# Substitutions in a minibinder against zinc chelation protein SecC

An arginine projects from a helix of the target, close to a loop with exposed backbone and a patch of leucines. The target is zinc chelation protein SecC from Roseobacteraceae, and the binder is a helical minibinder of 70 residues. All structures and binding effects here are model predictions, not experimental findings.

Target sequence: MSDEVKSLLRDVRDALYVDQPFLDISIKDEAVVVEGVYLLLAKLPAYRDRGPLAEHRIRIEVPADYPLTEPKVTMLDDSIPKRDTFHCSPTGVCCITVFETWMVTQEDPTIGAFVEGPLRNFFLSQLLRQKGEAWPFDEWDHGADGWIDAVAEFMGCRARKTEVQNVLTQRISNDLLDMDAPCPCGAGLTATQCCGATLEKFWSQVSPETAETWLRRLIDLTPMPSPREIQKRIHKNRPFRRVH

Starting binder: MKKEFKKELEKIKKKMTGKEAETKLILLELLASIFDEYDKNSDAEFLKKKYDKVVKKFNKMIEEDEKEEK

Backbone model:
């Protein structure tokens, strides 16, 4: 068991100790696996004695390189609908948040911060949705287009695979952003004339190692279309999609 | 947590009954979580944009409750 996994195991135990007595913690394949009944607790002092707002049987798989790679959260019961409008796949895999933009904006993106923030907010949102309220946060399409939209907005470039890929490639290769050079997005203007101010902030928030992880994610989400997929696209009119 | 937020919590707590009370509790829990994340976040402008919709929904709920107190 690596030192990274041992340290992560302690962090996960510390995050769950007080409030989550029904989540069991184990090690599998160089990951910390959490499984059992998650208690959605009221945290406001006036309401702590009410008991859980909801209970969810879940699995959380925390990779050894966390926070470079997001945790995978899977529903093991039917306590939420397994539908796209509930941000849950047919197999129970949850879309908790756009992890990449959450992680780089946290001062310290510990697993405890993930559990108490995005994870808890996801299940609070499920309760609102099930009570007939709209989803409380901005919604992104699940899959490549939504991810590209969210990341491009964060970078300050256009929501195109090629522009996002160009920015990530340049961040991986260059420690410093040259404002007088061609803009990393690839539009042909200098960085000063284009995305430079927003990209300067992006350079400060996202390391080359993090950018490499985002680039791998982009490639995995946008594989080369198969010959069958090409044929299907010829038969389809693909309308412009609006982002939430 | 801001003192103004705590005052609004106590006001809403006195009105909370039934199904509407549960919805208000959930929104208050989300708003409290947002304020906690704001204190721990290195990019306050990004966070503000991200949570604008939830904050607006909460404010609308408070305004409607104030009308009903008459």

Binder helix 2 lies across that arginine, R120, and target leucines L44, L124 and L128. The following binder loop runs along target T105 to E107, and helix 3 meets target P136, F137 and F154. Each round makes substitutions in the current lead, the best binder so far. Substituted residues are always the binder's, and their contact partners are the target's.

## Round 1: I34->Y, K40->M

I34 rests against target F137, and K40 shares a backbone hydrogen bond with target E107. Under this variant, interaction with the target is predicted to be disfavoured.

Y34 still meets F137, but binder L30 no longer does, and M40 only grazes E107. The larger ring may crowd the packing around F137, though the lost backbone bond could matter as much.

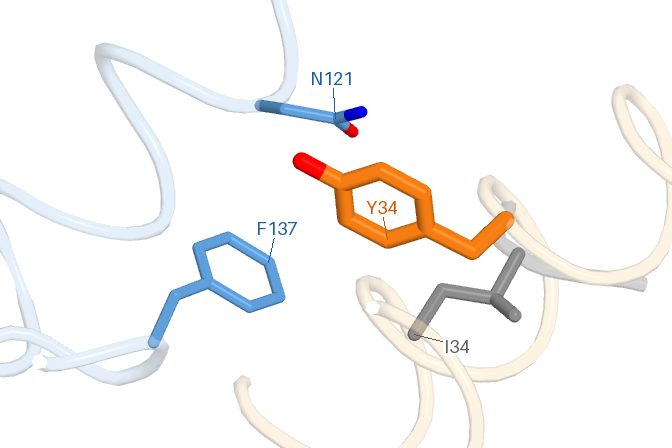
I34->Y beside target N121 and F137, with the old side chain gray, the new one orange and target residues blue. In every panel, a dashed line is a polar contact in that particular model; a bond that most other predictions lack is treated as absent in the text.

## Round 2: E37->L, K40->G

E37 hydrogen-bonds to target W102 and Q106, while K40 pairs with the E107 backbone. Under these substitutions, predicted affinity goes down sharply.

L37 trades its hydrogen bonds for contact with target G117, and G40 hardly reaches E107. A leucine side chain cannot satisfy those polar partners, and glycine probably loosens the end of helix 2.

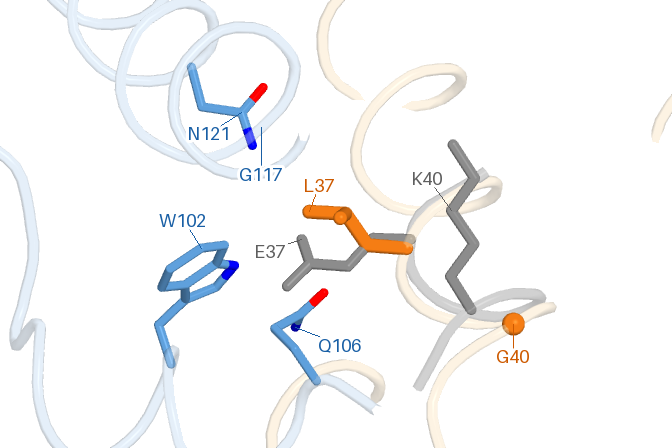
E37->L and K40->G with target W102, Q106, G117 and N121.

## Round 3: E29->K, A32->Q, E37->G

E29 forms a salt bridge with target R120 and hydrogen-bonds to the backbone of K43 and L44. A32 touches L44, and E37 bonds to W102 and Q106. Modelled binding worsens greatly with these substitutions.

The variant cannot be placed reliably on the target, so its contacts are unknown. Lysine beside R120 is a plausible cause, although glycine may also destabilize the helix.

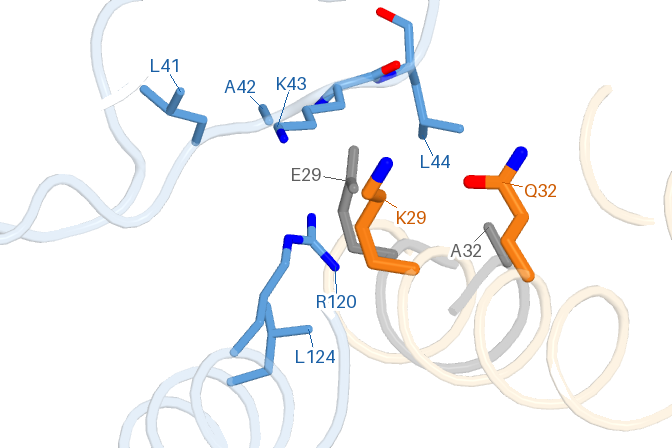
E29->K and A32->Q with target L41 to L44, R120 and L124.

## Round 4: L30->W, S42->Q

L30 sits among target N121, L124, P136 and F137, and S42 bonds to the T105 backbone. In predicted binding, the pair makes the binder far inferior to the current lead.

W30 keeps those neighbours and adds hydrogen bonds to target N121 and S125. Q42 leaves T105 for E107, and binder K40 loses its backbone bond. The loosened loop or the bulk of tryptophan may outweigh the new bonds.

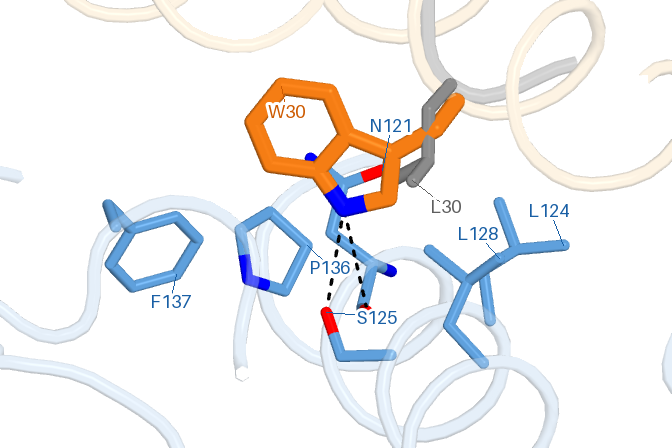
L30->W among target N121, L124, S125, P136 and F137.

## Round 5: L25->F, E29->F, K50->M

L25 touches target Y47 and R50, E29 links R120 to the target loop, and K50 only brushes W102 and F137. The combination appears detrimental to predicted binding.

F25 retains Y47, M50 reaches F137, and F29 lies against target A42, L44, Y47, L53 and L124. This nonpolar contact probably cannot repay the loss of the glutamate's salt bridge and hydrogen bonds.

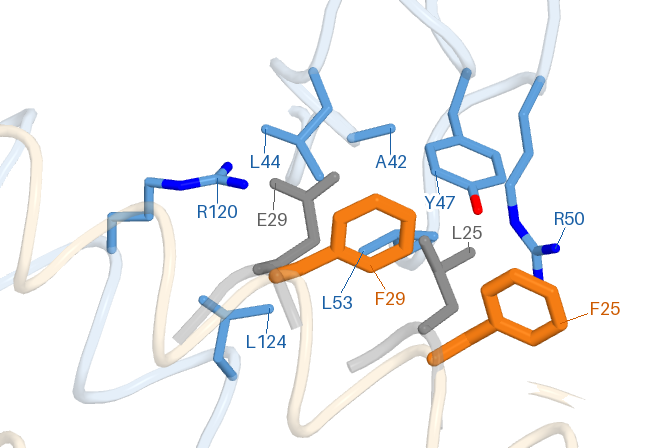
E29->F and L25->F with target L44, Y47, R50, L53 and R120.

## Round 6: S42->K, M61->K

S42 holds the backbone of target T105, while M61 in helix 3 has no lasting partner. In this variant, the computed interaction is strengthened, and it replaces the starting design as the current lead.

K42 keeps the backbone pairing and lays its long side chain along target T105, Q106 and E107. K61 forms a salt bridge with target E133. Either addition could explain the gain.

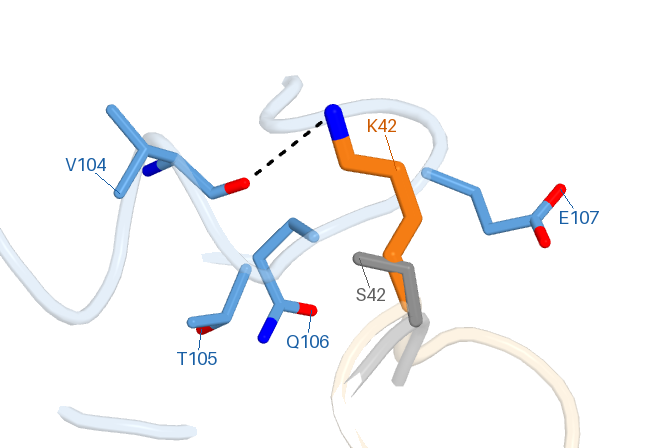
S42->K beside target V104, T105, Q106 and E107.

## Round 7: M16->Q, E29->Q, E37->N

In the current lead, M16 has no steady partner, E29 pairs with target R120, and E37 bonds to Q106. Under this variant, interaction is expected to be disfavoured.

Q16 gains a hydrogen bond to target Y47, but N37 falls short of bonding to Q106. Q29 still bonds to R120 and the K43 backbone, without the salt bridge or the L44 backbone bond. Charge at position 29 probably matters beyond shape.

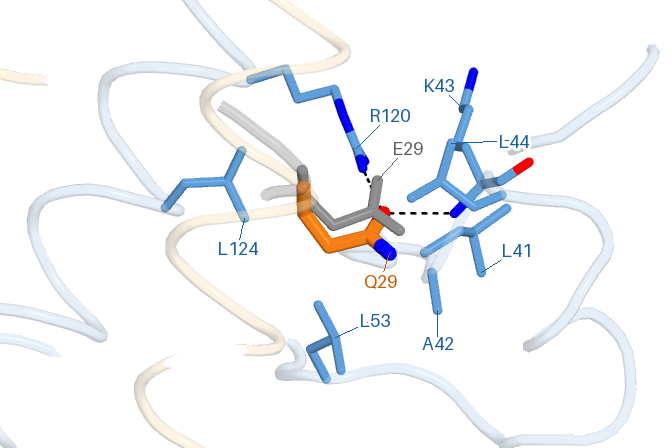
E29->Q with target A42, K43, L44, R120 and L124.

## Round 8: E22->Y, K42->N, D43->Y

E22 forms a salt bridge with target K131, K42 follows T105 to E107, and D43 engages T105, K201 and Q205. Under these substitutions, predicted affinity goes down.

Y22 leans on K131 and Y43 on T105 and Q205, while N42 touches only E107. Giving up the salt bridges to K131 and K201, along with the loop's backbone pairing, is the likely cost.

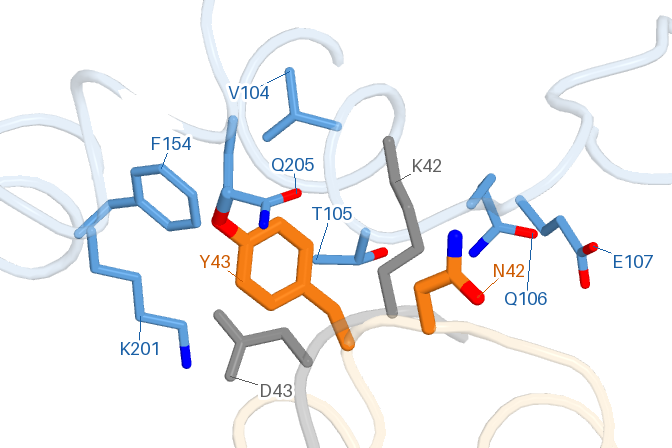
D43->Y and K42->N with target T105, E107, K201 and Q205.

## Round 9: I26->L, L27->V, K57->N

I26 contacts target L124, L127, L128 and K131. L27 touches L128, and K57 meets P136 and pairs with E133. Modelled binding roughly holds, and the current lead stays.

L26 loses L124 and V27 withdraws from L128, while N57 bonds to target D138 and the P136 backbone. Binder K19 takes over the E133 salt bridge. Losses and gains may simply cancel.

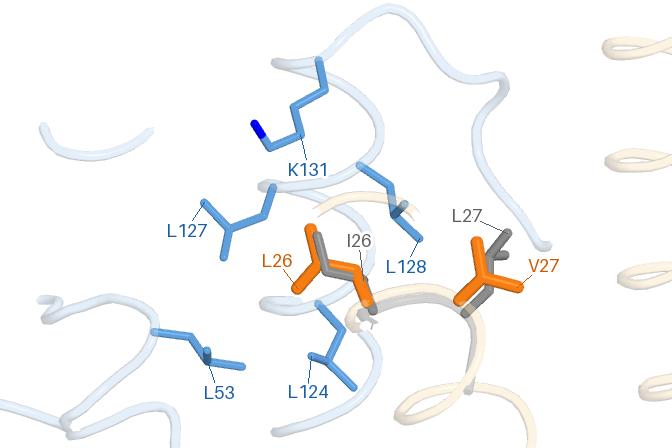
I26->L and L27->V with target L124, L127, L128 and K131.

## Round 10: L25->Y, E45->S, K49->R

L25 touches target Y47, while E45 and K49 form salt bridges with K201 and E153, respectively. These substitutions are predicted to make the binder inferior to the current lead.

Y25 extends to target R50 and L53, and R49 keeps E153, but S45 offers K201 only a hydrogen bond. Binder E22 switches from K131 to R50, and binder K40 loses its backbone bond. The polar losses may outweigh the added packing.

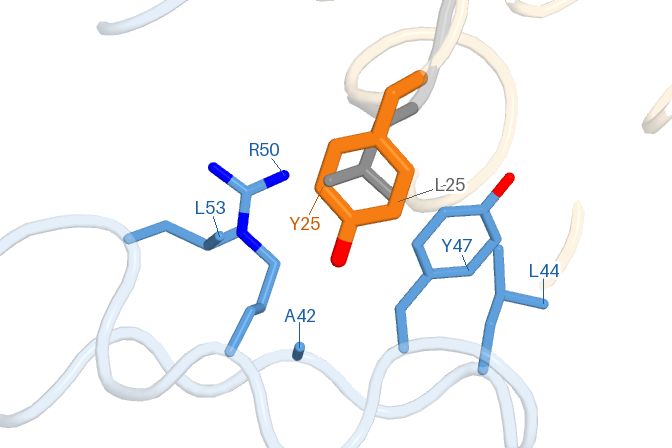
L25->Y with target A42, L44, Y47, R50 and L53.

## Round 11: N41->K, K42->S

In the binder loop, N41 rests on target T105 and K42 pairs with its backbone. The combination appears detrimental to computed binding.

K41 leaves T105 and only skims E107. S42 hydrogen-bonds to T105 and Q106, but the backbone-to-backbone bonds at binder positions 40 and 42 disappear, which suggests a less well seated loop.

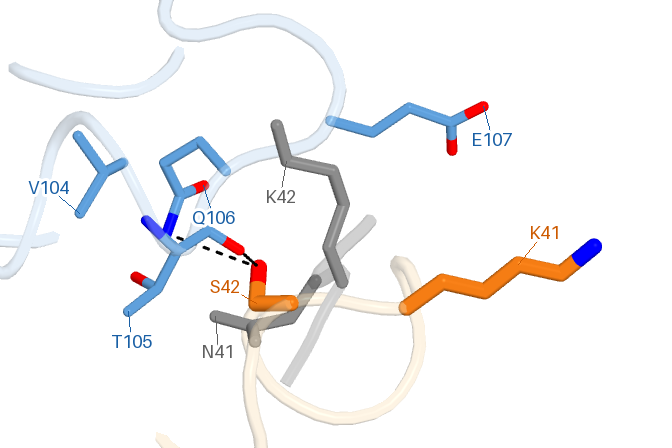
K42->S and N41->K beside target V104 to E107.

## Round 12: M16->L, K53->Y

M16 lacks a steady contact, and K53 forms a salt bridge with target D138. In this variant, the modelled interaction is weakened.

L16 reaches target Y47 and Y53 lies on P136, leaving D138, while binder F46 loses F154. As in round 8, an aromatic ring seems a poor exchange for a charge pair.

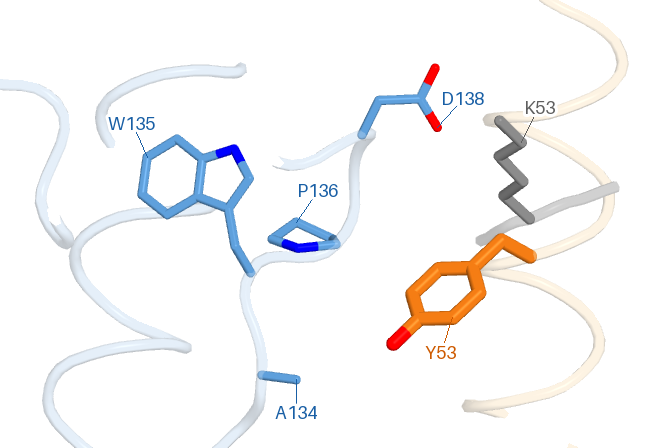
K53->Y with target A134, W135, P136 and D138.

## Round 13: E29->R, L30->S

E29 holds target R120 and the K43 and L44 backbone, and L30 fills the space between L124, P136 and F137. Under this variant, interaction is predicted to be strongly disfavoured.

No dependable bound arrangement emerges, as with the positive charge at position 29 in round 3. Repulsion from R120 is plausible, but serine also removes a central hydrophobic side chain.

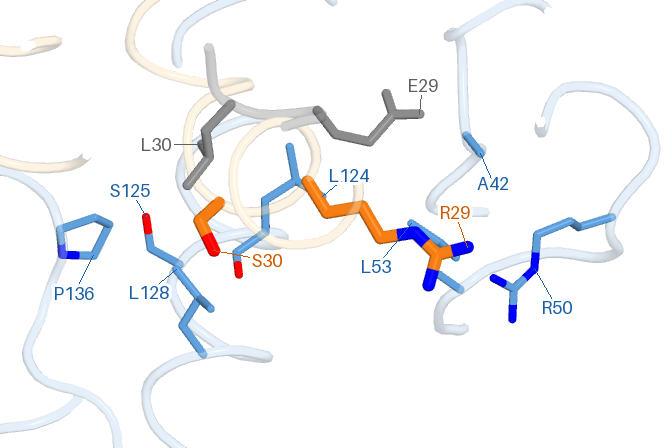
E29->R and L30->S laid onto the earlier design's pose, with target A42, R50, L53, L124 and P136.

## Round 14: E20->K, N41->Q, K57->L

E20, in a loop, has no regular partner. N41 touches target T105, and K57 contacts E133 and P136. Under these substitutions, predicted affinity goes up, and the variant becomes the current lead.

K20 forms a salt bridge with E133, Q41 adds a hydrogen bond to T105, and L57 keeps P136. Binder E29 also gains contact with target L53. Supplying the charge from position 20 may free position 57 for nonpolar packing, though no substitution is tested alone.

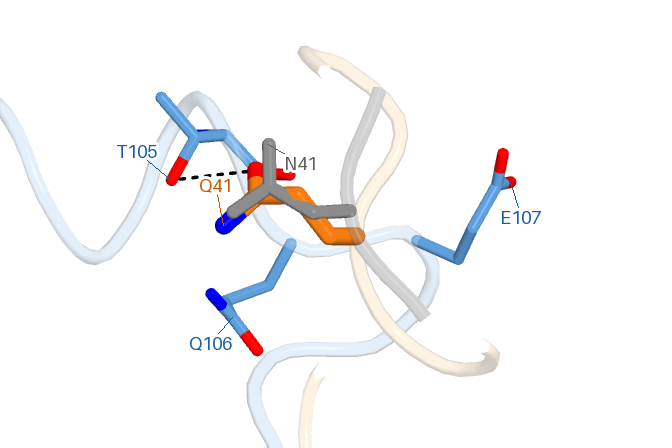
N41->Q beside target T105, Q106 and E107.

## Round 15: L30->I, I34->F, D43->Q

L30 and I34 share target F137, with L30 also reaching N121, and D43 pairs with K201. Computed binding worsens with these substitutions.

I30 loses N121, and F34 finds no stable contact. Q43 keeps a hydrogen bond to target Q205 but gives up the salt bridge. A poorer fit near F137 and the missing charge may both contribute.

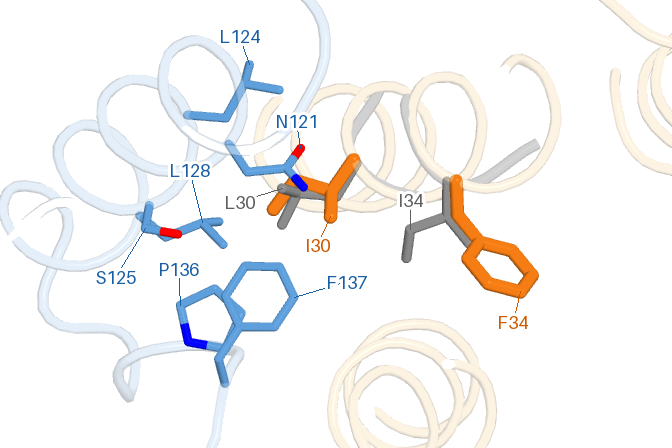
L30->I and I34->F with target N121, L124, P136 and F137.

## Round 16: Q41->K, K61->H

Q41 hydrogen-bonds to target T105, and K61 forms a salt bridge with E133. The pair is predicted to make the binder far inferior to the current lead.

K41 touches T105 without bonding, and H61 holds E133 by a hydrogen bond in place of the charge pair. Binder D36 also loses its salt bridge to target K43. Weakening several separate anchors may explain the large drop.

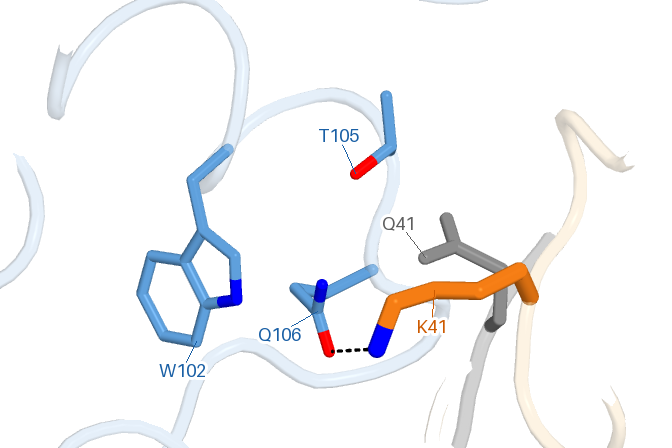
Q41->K with target W102, T105 and Q106.

## Round 17: I26->L, E37->Y, L57->R

I26 sits on target L124, L127 and L128, E37 now only brushes the surface around W102, and L57 covers P136. The combination appears highly detrimental to predicted binding.

Y37 bonds to W102, and R57 to the W135 and P136 backbone. L26 again loses L124, while binder L30 loses F137 and binder K20 loses E133. Since round 9 tolerates I26->L, the other substitutions are likelier causes, though their own contacts do not explain the drop.

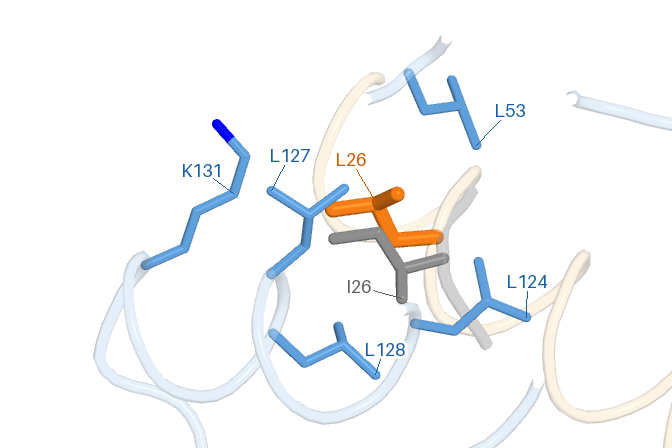
I26->L with target L53, L124, L127, L128 and K131.

## Round 18: M16->F, E29->D, K42->V

M16 grazes target Y47, E29 touches L44, L53 and L124 alongside its polar bonds, and K42 follows T105 to E107. In this variant, the modelled interaction is greatly weakened.

D29 keeps the salt bridge and backbone bonds but no longer packs against those leucines. V42 loses Q106, F16 remains marginal, and binder K20 loses E133. The length of glutamate may therefore matter as well as its charge.

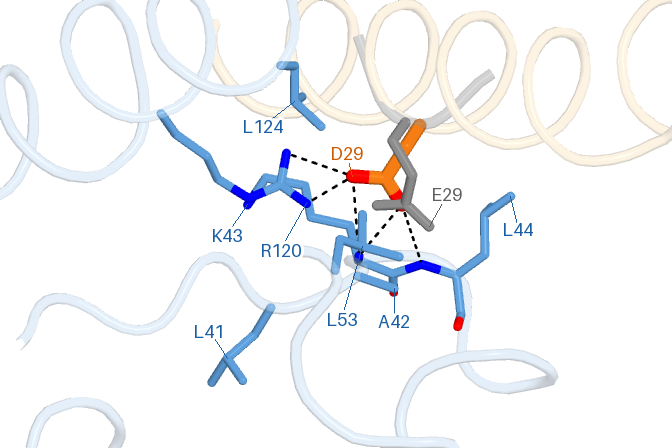
E29->D with target K43, L44, L53, R120 and L124.

## The final design

The best design is the round 14 variant, which carries E20->K, N41->Q, S42->K, K57->L and M61->K. It is predicted to bind far better than the start, with a confidently modelled interface.

Final binder: MKKEFKKELEKIKKKMTGKKAETKLILLELLASIFDEYDKQKDAEFLKKKYDKVVKLFNKKIEEDEKEEK

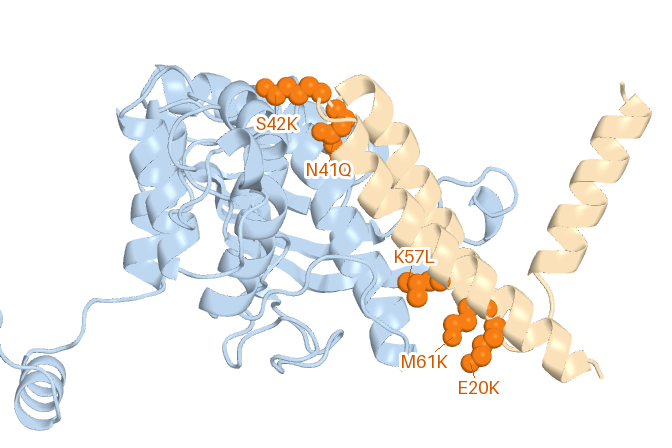
The final complex, with the target pale blue, the binder pale orange and side chains that differ from the start as orange spheres.

## What this target wants

Every round combines substitutions, so preferences at single positions are inferences. The predictions favour glutamate at binder position 29, where it joins target R120 to the K43 and L44 backbone while reaching nearby leucines. Around it they favour aliphatic side chains, such as binder I26, L30, I34 and L57, against the surface formed by target L124, L128, P136 and F137.

In the binder loop, they favour Q41 and K42, with backbone pairing to target T105 and E107 intact. At the rim they favour complementary charges: binder K20 and K61 for target E133, binder K53 for D138, binder E22 for K131, and binder D43 and E45 for K201.

The predictions disfavour reversing, neutralizing or shortening E29, placing aromatic rings at positions 30 or 34, putting lysine at 41, and replacing E37. Extra packing that costs a salt bridge or a backbone hydrogen bond is generally predicted to be a poor trade.